Side-chain swaps in a nanobody against a RelE/StbE family toxin

The target was a bacterial type II toxin-antitoxin mRNA interferase of the RelE/StbE family: MFTLVVPDQFLKTANKFFNRHPDLISQLIKIIEILINDPLHPSLQLHSLKGKFKGLSAIRLAYKYRITIIMQIEKKEITLIDIGSHNNIYR

The starting binder was a nanobody of 121 residues: QVQLQESGGGLVQAGGSLRLSCAASRSILSSFIMNWYRQPPGMQRELVATIIADDIAMYADSVKGRFTISRDRARNTVYLQMNSLKPEDTGVYYCNALAMSKDGFKAKDYWGQGTQVTVSS

Backbone model:
């Protein structure tokens, strides 16, 4: 099982995001449960980021929205970094 | 290790109120998702309320407008204020914590032991 690490900056980002997208809260709960149990589950669409975001990965929250993470397999830890639209989260 | 302890359950007449508390043995200040579930007699456990981040709450349709989830970070406690209680609210109420602090607790299934709520007609 993986442990989620939720930095204060992510809490601030999530607060802003879910105030604007309250309909996605139930999807977030589902994604977090899958992520802790099986971060490679196909529904997450996990993929590594490149360039200046090297070392980060992204998972799918919804069609237009992603969560950026750092996965430390040896520690069994996943750090939540950012959440937002695909166009904005990678900038 | 995090331990969650529910309290505040009991027997109450329909129309009454109860306030449930979920105290953590360690800090949950950075907890991302805290939930209240209930298990009615002979039924499956169901989600009642969720609080994410600091103050964003979601409720099951059956309790919306009657229940309020809140968090007191200083006391490491999450509350469920239950008003206008109905007999169908009877069940064992559990708190659940996901995405604990940056201190790295394993948070997938931190559950309390449950507290009984019985609403008589």
């Amino acid at each position: 099982m993986f442990t989620l690490v939720v930095p204060d900056q992510f809490l601030k980002t999530a607060n802003k995001f879910f105030n604007r997208h309250p309909d996605l809260i139930s999807q977030l709960i589902k994604i977090i449960e899958i992520l802790i149990n099986d971060p490679l589950h196909p529904s997450l669409q996990l993929h590594s980021l490149k360039g200046k975001f090297k070392g980060l990965s992204a998972i799918r929250l919804a069609y237009k929205y992603r969560i950026t993470i750092i996965m430390q397999i040896e520690k069994k830890e996943i750090t939540l970094i950012d959440i937002g639209s695909h166009n904005n989260i990678y900038r | 290790q995090v331990q969650l302890q529910e309290s505040g359950g009991g027997l109450v007449q329909a129309g009454g109120s109860l306030r449930l508390s979920c105290a953590a043995s360690r800090s949950i200040l950075s907890s991302f998702i805290m939930n209240w579930y209930r298990q009615p007699p002979g039924m499956q456990r169901e989600l009642v309320a969720t609080i994410i981040a600091d103050d964003i709450a979601m409720y099951a349709d059956s309790v919306k407008g009657r229940f309020t989830i809140s968090r007191d970070r200083a006391r490491n406690t999450v509350y469920l204020q239950m008003n206008s209680l109905k007999p169908e609210d009877t069940g064992v109420y559990y708190c659940n914590a996901l995405a604990m602090s940056k201190d790295g607790f394993k948070a997938k299934d931190y559950w309390g032991q449950g507290t009984q709520v019985t609403v008589s007609s």

The site comprised a largely hydrophobic helical face of the target, including L11, F18, I25, L28 and I29, and the neighbouring N-terminal strand and loop. Binder F32 and I33 in CDR1 lay against the hydrophobic residues, CDR2 covered target N15 to S26, and CDR3 reached target L4. Numbering is sequential along each chain, not by an antibody scheme. All structures and binding effects were computed, not measured, and may be mistaken. Each design was made from the baseline, the best sequence up to that point.

1. F105K with K106R was predicted to be an affinity-reducing change. Both original CDR3 residues had only grazed target T3. The variant could not be placed reliably, and those marginal contacts did not explain the loss.

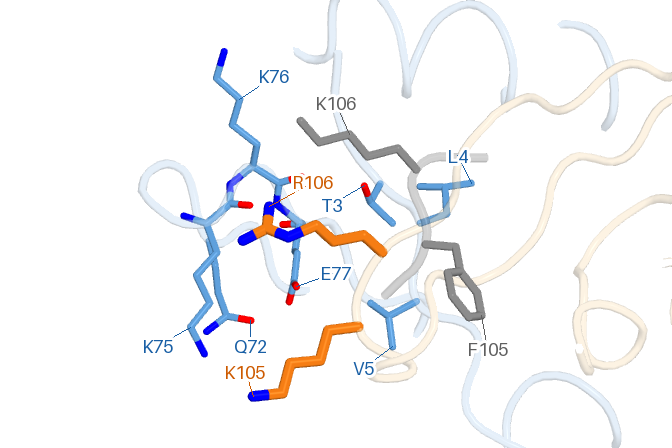
F105K and K106R overlaid on the earlier pose near target T3, L4, V5 and E77, with old side chains gray, new ones orange and target residues blue. Only one of the repeated predictions is pictured each time, with dashes for its possible hydrogen bonds; the text goes by what most predictions agree on, which may be fewer bonds.

2. For F32L with I52W, predicted affinity went down. Binder F32 had sat among target V6, F10, L11, A14, L28 and L80, and binder I52 against target F18 and I25. No dependable pose emerged. Leucine may have underfilled the first site, or tryptophan crowded the second.

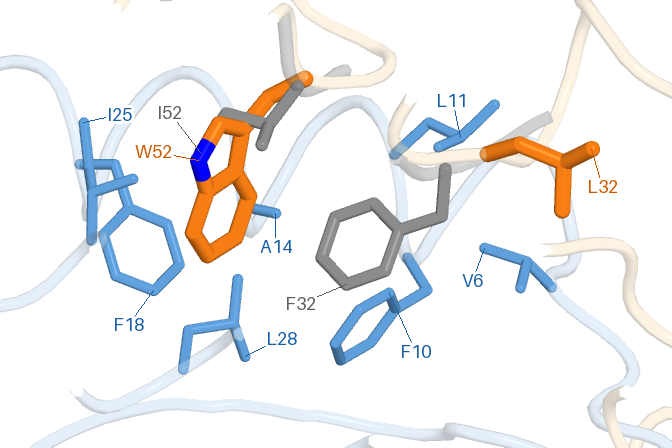
F32L and I52W overlaid on the earlier pose, with target F10, L11, F18, I25 and L28.

3. The model indicated that I33V, S101P, F105Y and K106R weakened the interface. Binder I33 had rested on target L28, I29 and I32, while the three CDR3 residues scarcely met the target. A shorter valine or a loop-stiffening proline might have been responsible, but the pose was too uncertain to tell.

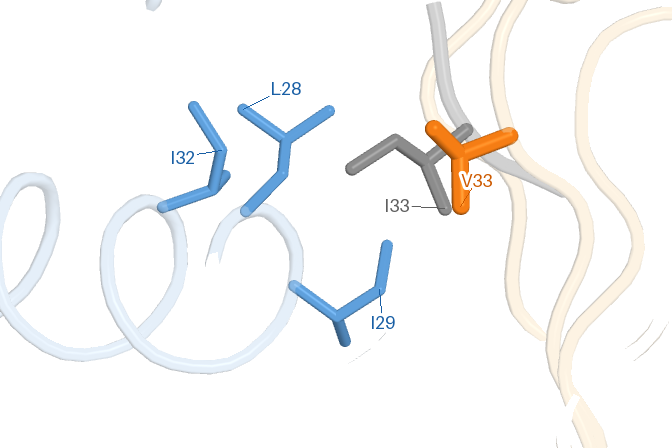
I33V with target L28, I29 and I32.

4. After F32W, T50S, D54S and I56T, predicted affinity improved greatly, and this design became the baseline. Binder W32 kept most of the phenylalanine's partners, exchanging target A14 for I32, as might suit a larger ring in a hydrophobic pocket. In CDR2, S54 settled against target N15, and both S54 and T56 hydrogen-bonded to target N19, an amide that I56 had only leaned on. T56 also met target P22, while S50 largely withdrew from target I29. The pose shifted, bringing binder framework L47 onto target S26 and I29 and binder M100 onto target V6, although binder I33 and A53 each lost contact area. No single swap could be credited.

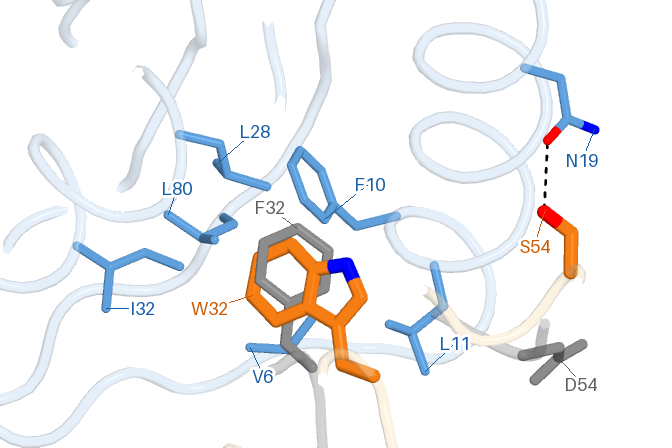
F32W and D54S with target V6, F10, L11, N19, L28, I32 and L80.

5. With A57T and M58D, affinity was expected to increase, and both were carried forward. Binder residue 57 remained at the fringe of the site. Methionine 58 had lain on target I25 and S26, whereas the aspartate lay on P22 and I25. No new polar bond appeared, so the contacts left the gain unexplained.

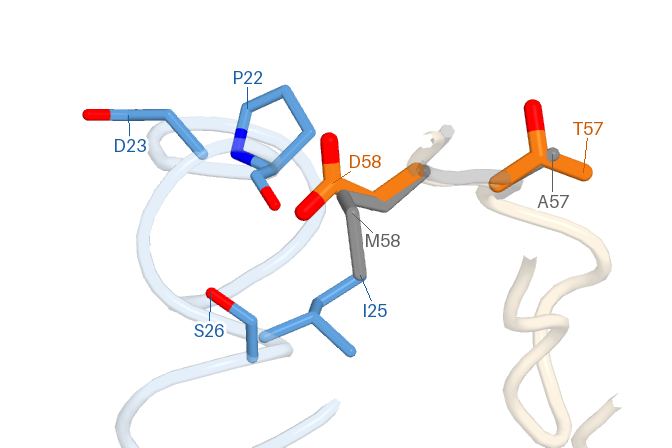
A57T and M58D with target P22, D23, I25 and S26.

6. Carrying T57N and G104S, the modelled complex appeared about as stable as the baseline, which was kept. Before and after, binder residue 57 only brushed target P22 and I25, and residue 104 target V5. Both positions were probably too peripheral for these small swaps to matter.

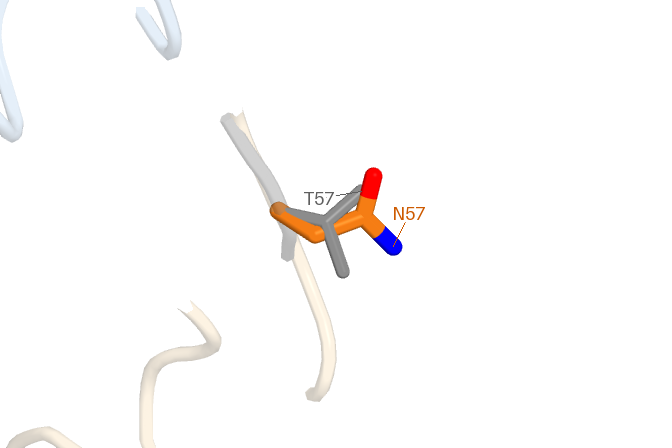
T57N, with no target residue near enough to be drawn.

7. W32M with N35Q was computed to be a strongly affinity-reducing change. Binder W32 had filled the target pocket around F10, L11 and L28, while binder N35 had just reached target I29. No reliable pose was found. A flexible methionine plausibly replaced the broad ring poorly, although the longer glutamine may also have interfered.

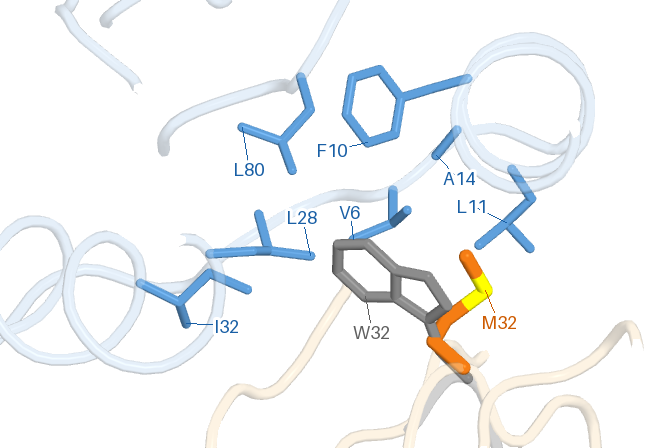
W32M overlaid on the earlier pose, with target V6, F10, L11, L28, I32 and L80.

8. For S50T with F105G, predicted affinity was essentially flat, and neither swap was adopted. The added methyl group of binder T50 came with closer contact to target I25 and I29. In the baseline, binder F105 lay along target V6, P7 and D8 and made a main-chain hydrogen bond to V6. Glycine kept only that bond, suggesting that the ring was dispensable or that T50 offset its loss.

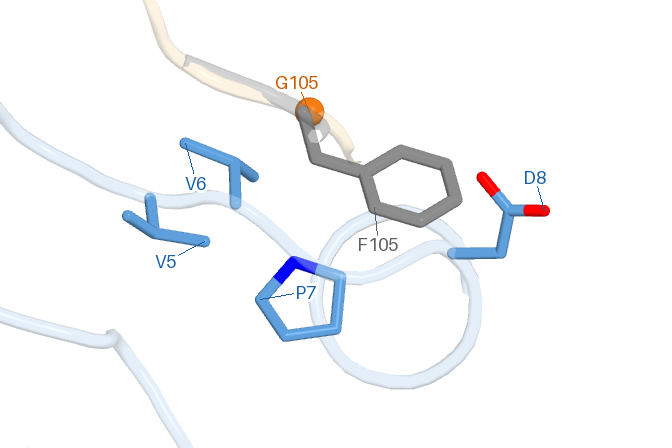
F105G with target V5, V6, P7 and D8.

9. According to the model, N35L and T56S weakened the interface severely. Binder L35 gained contact with target I29, and binder S56 kept the bond to target N19 but left P22. Elsewhere, binder W32 gained target A14, but binder I33 lost target I29, and binder M100 and F105 lost their respective packing and main-chain bond with target V6. One swap or both may have unseated the loops.

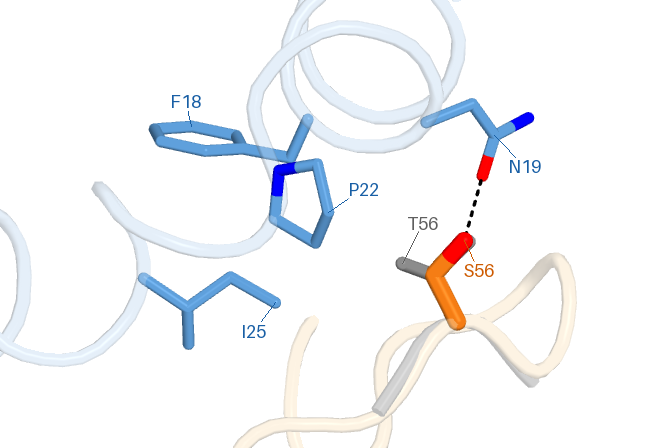
T56S with target F18, N19, P22 and I25.

10. After S54F, T56S, K106R and A107K, predicted affinity fell far below the baseline. Binder S54 and T56 had both bonded to target N19. In CDR3, K106 had formed a salt bridge with target E77, and A107 had paired its backbone with target L4. The variant had no trustworthy pose. Phenylalanine lacks the serine's hydroxyl and lysine is a poor match for leucine, so several causes were possible.

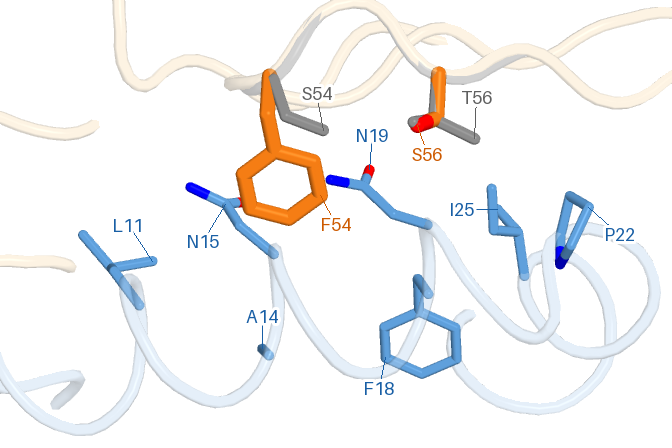
S54F and T56S overlaid on the earlier pose, with target N15, F18, N19 and P22.

11. With G104Q and F105Y, affinity was expected to stay put, and the baseline stood. Binder Q104 lost the glycine's faint contact with target V5. Binder Y105 reproduced the phenylalanine's main-chain bond and its packing along target V6 to D8, with no new bond from its hydroxyl. Binder I33 picked up target L28 without evident benefit.

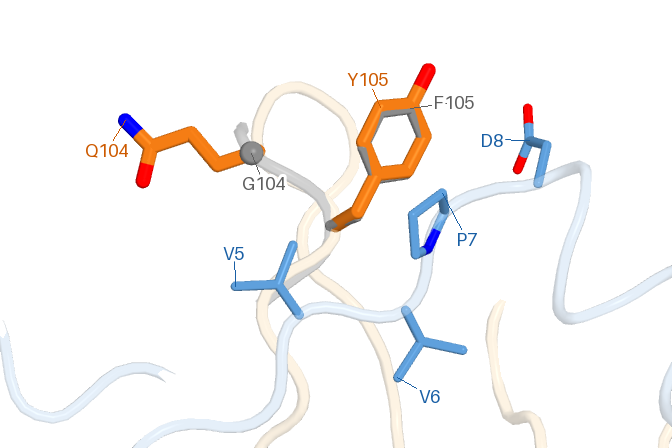
G104Q and F105Y with target V5, V6, P7 and D8.

12. Carrying D58S and M100T, the complex appeared in the model to match the baseline in stability, and the swaps were set aside. Binder residue 58 kept target I25 but lost P22, and residue 100 kept target V6 but lost L11. The outer contacts, and the charge at 58, therefore seemed to contribute little.

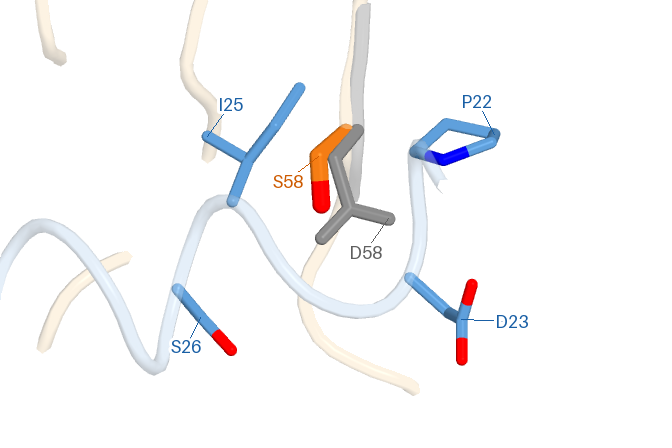
D58S with target P22, D23, I25 and S26.

13. A107M with D109K was predicted to be an affinity-enhancing change and became the baseline. Binder M107 preserved the alanine's main-chain bond and packing with target L4 and extended to target I32, which binder L98 largely vacated. Binder D109 had made no lasting contact, whereas K109 formed a salt bridge with target E33. Both the longer hydrophobic chain and the reversed charge suited their surroundings, but their effects were not separated.

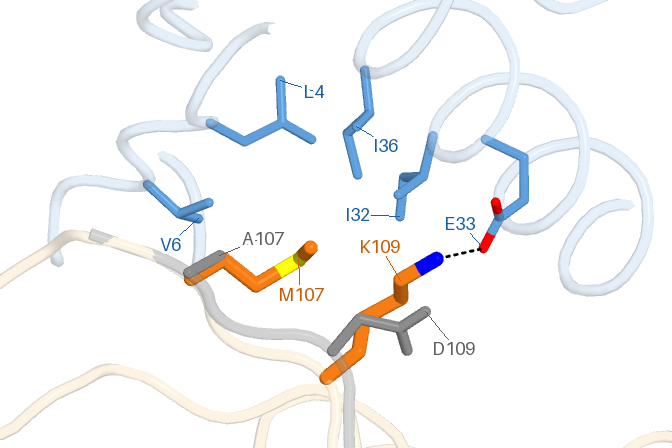
A107M and D109K with target L4, V6, I32, E33 and I36.

14. For S50T with K106R, predicted affinity stayed about level, so the baseline was unchanged. Binder T50 again sat closer to target I25 and I29, while binder D58 lost target P22. Binder R106 retained the lysine's contact with target T3 and salt bridge to E77, suggesting that either cation could serve.

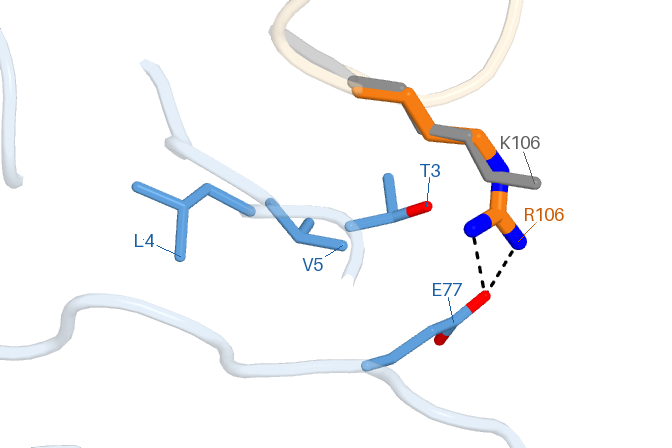
K106R with target T3, L4, V5 and E77.

15. The model indicated that S50Y, T57V, D58G and F105W greatly weakened the interface. None of the new residues held a stable contact. CDR2 lost its packing from position 58 onto target P22 and I25, and CDR3 lost both the bond from 105 to target V6 and the bridge from K109 to target E33. A tyrosine at 50, where only serine and threonine had been seen to fit, may have pushed the binder away.

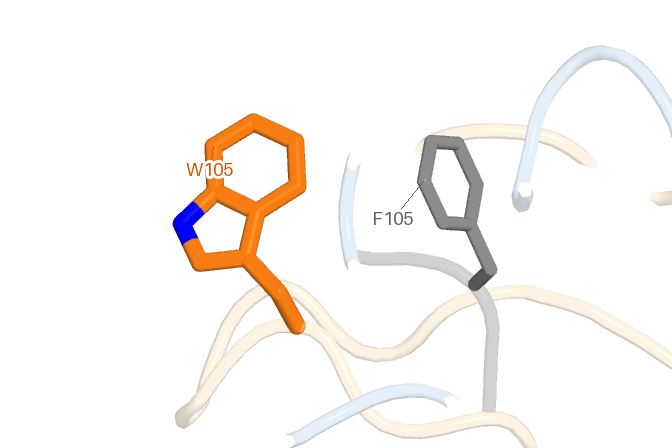
F105W, with the old binder laid onto the new pose and no target residue near enough to be drawn.

16. After D58I and L98Q, predicted affinity was sharply diminished. Binder D58 had rested on target P22 and I25, and binder L98 had barely reached target I32. Without a credible pose, the cause remained open. The branched isoleucine may have fitted poorly, or the polar glutamine may have disturbed the base of CDR3.

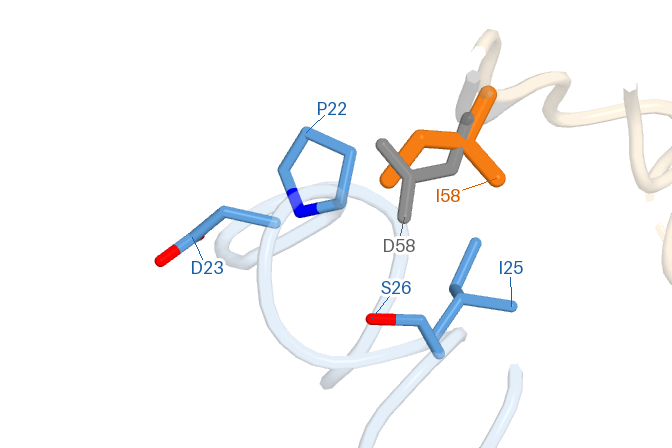
D58I with target P22, D23, I25 and S26.

17. With F105K and K106R, affinity was expected to remain about the same, and the baseline was retained. Binder K105 lost the ring's contact with target P7 but kept the main-chain bond to V6. Binder R106 kept the bridge to target E77 and added a hydrogen bond to T3. The same pair had been unfavourable in design 1, so the better-anchored binder may have been more tolerant.

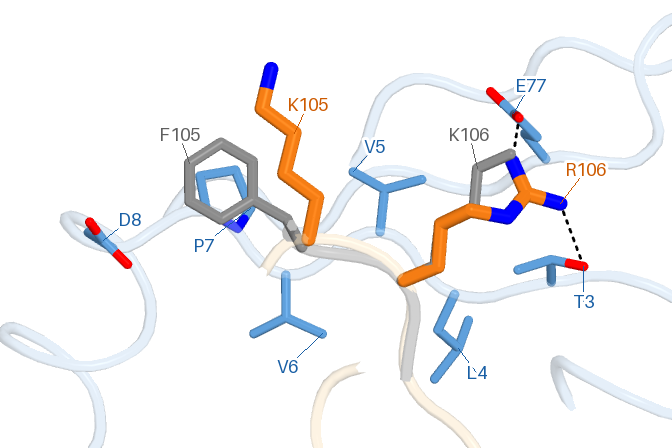
F105K and K106R with target T3, V6, P7 and E77.

Design 13 was the best overall, with a confidently modelled interface and predicted binding far better than at the start. It carried F32W, T50S, D54S, I56T, A57T, M58D, A107M and D109K: QVQLQESGGGLVQAGGSLRLSCAASRSILSSWIMNWYRQPPGMQRELVASIIASDTTDYADSVKGRFTISRDRARNTVYLQMNSLKPEDTGVYYCNALAMSKDGFKMKKYWGQGTQVTVSS

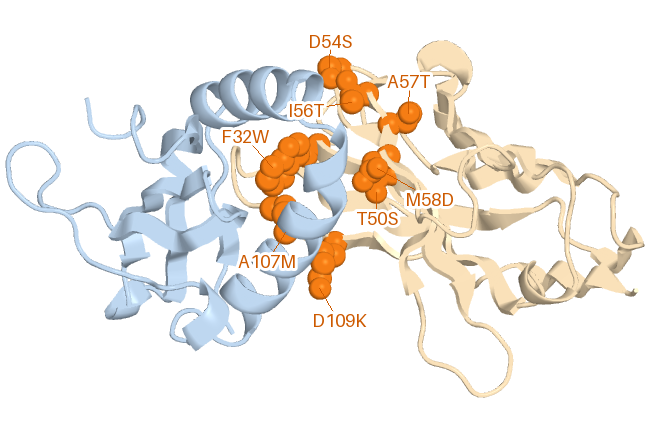
The final complex, with the target pale blue, the binder pale orange and side chains that differ from the start as orange spheres.

For this target, the predictions favoured a large aromatic residue at binder position 32, in the pocket of target V6, F10, L11, L28, I32 and L80, with aliphatic support from binder I33, L47 and I52 along target I25 and I29. They favoured small hydroxyl-bearing residues at binder 54 and 56 facing target N19, with threonine at 56 also covering P22. In CDR3, they favoured main-chain pairing of 105 and 107 with target V6 and L4, a hydrophobic side chain at 107, and cations at 106 and 109 opposite target E77 and E33. The side chains at binder 57, 100, 104 and 105 tolerated some variation.

The predictions argued against shrinking binder residues 32, 33 or 56, enlarging 35, placing bulky aromatics at 50, 52 or 54, and making 98 polar. Each of those swaps was tested only alongside others, so these cautions remain inferences.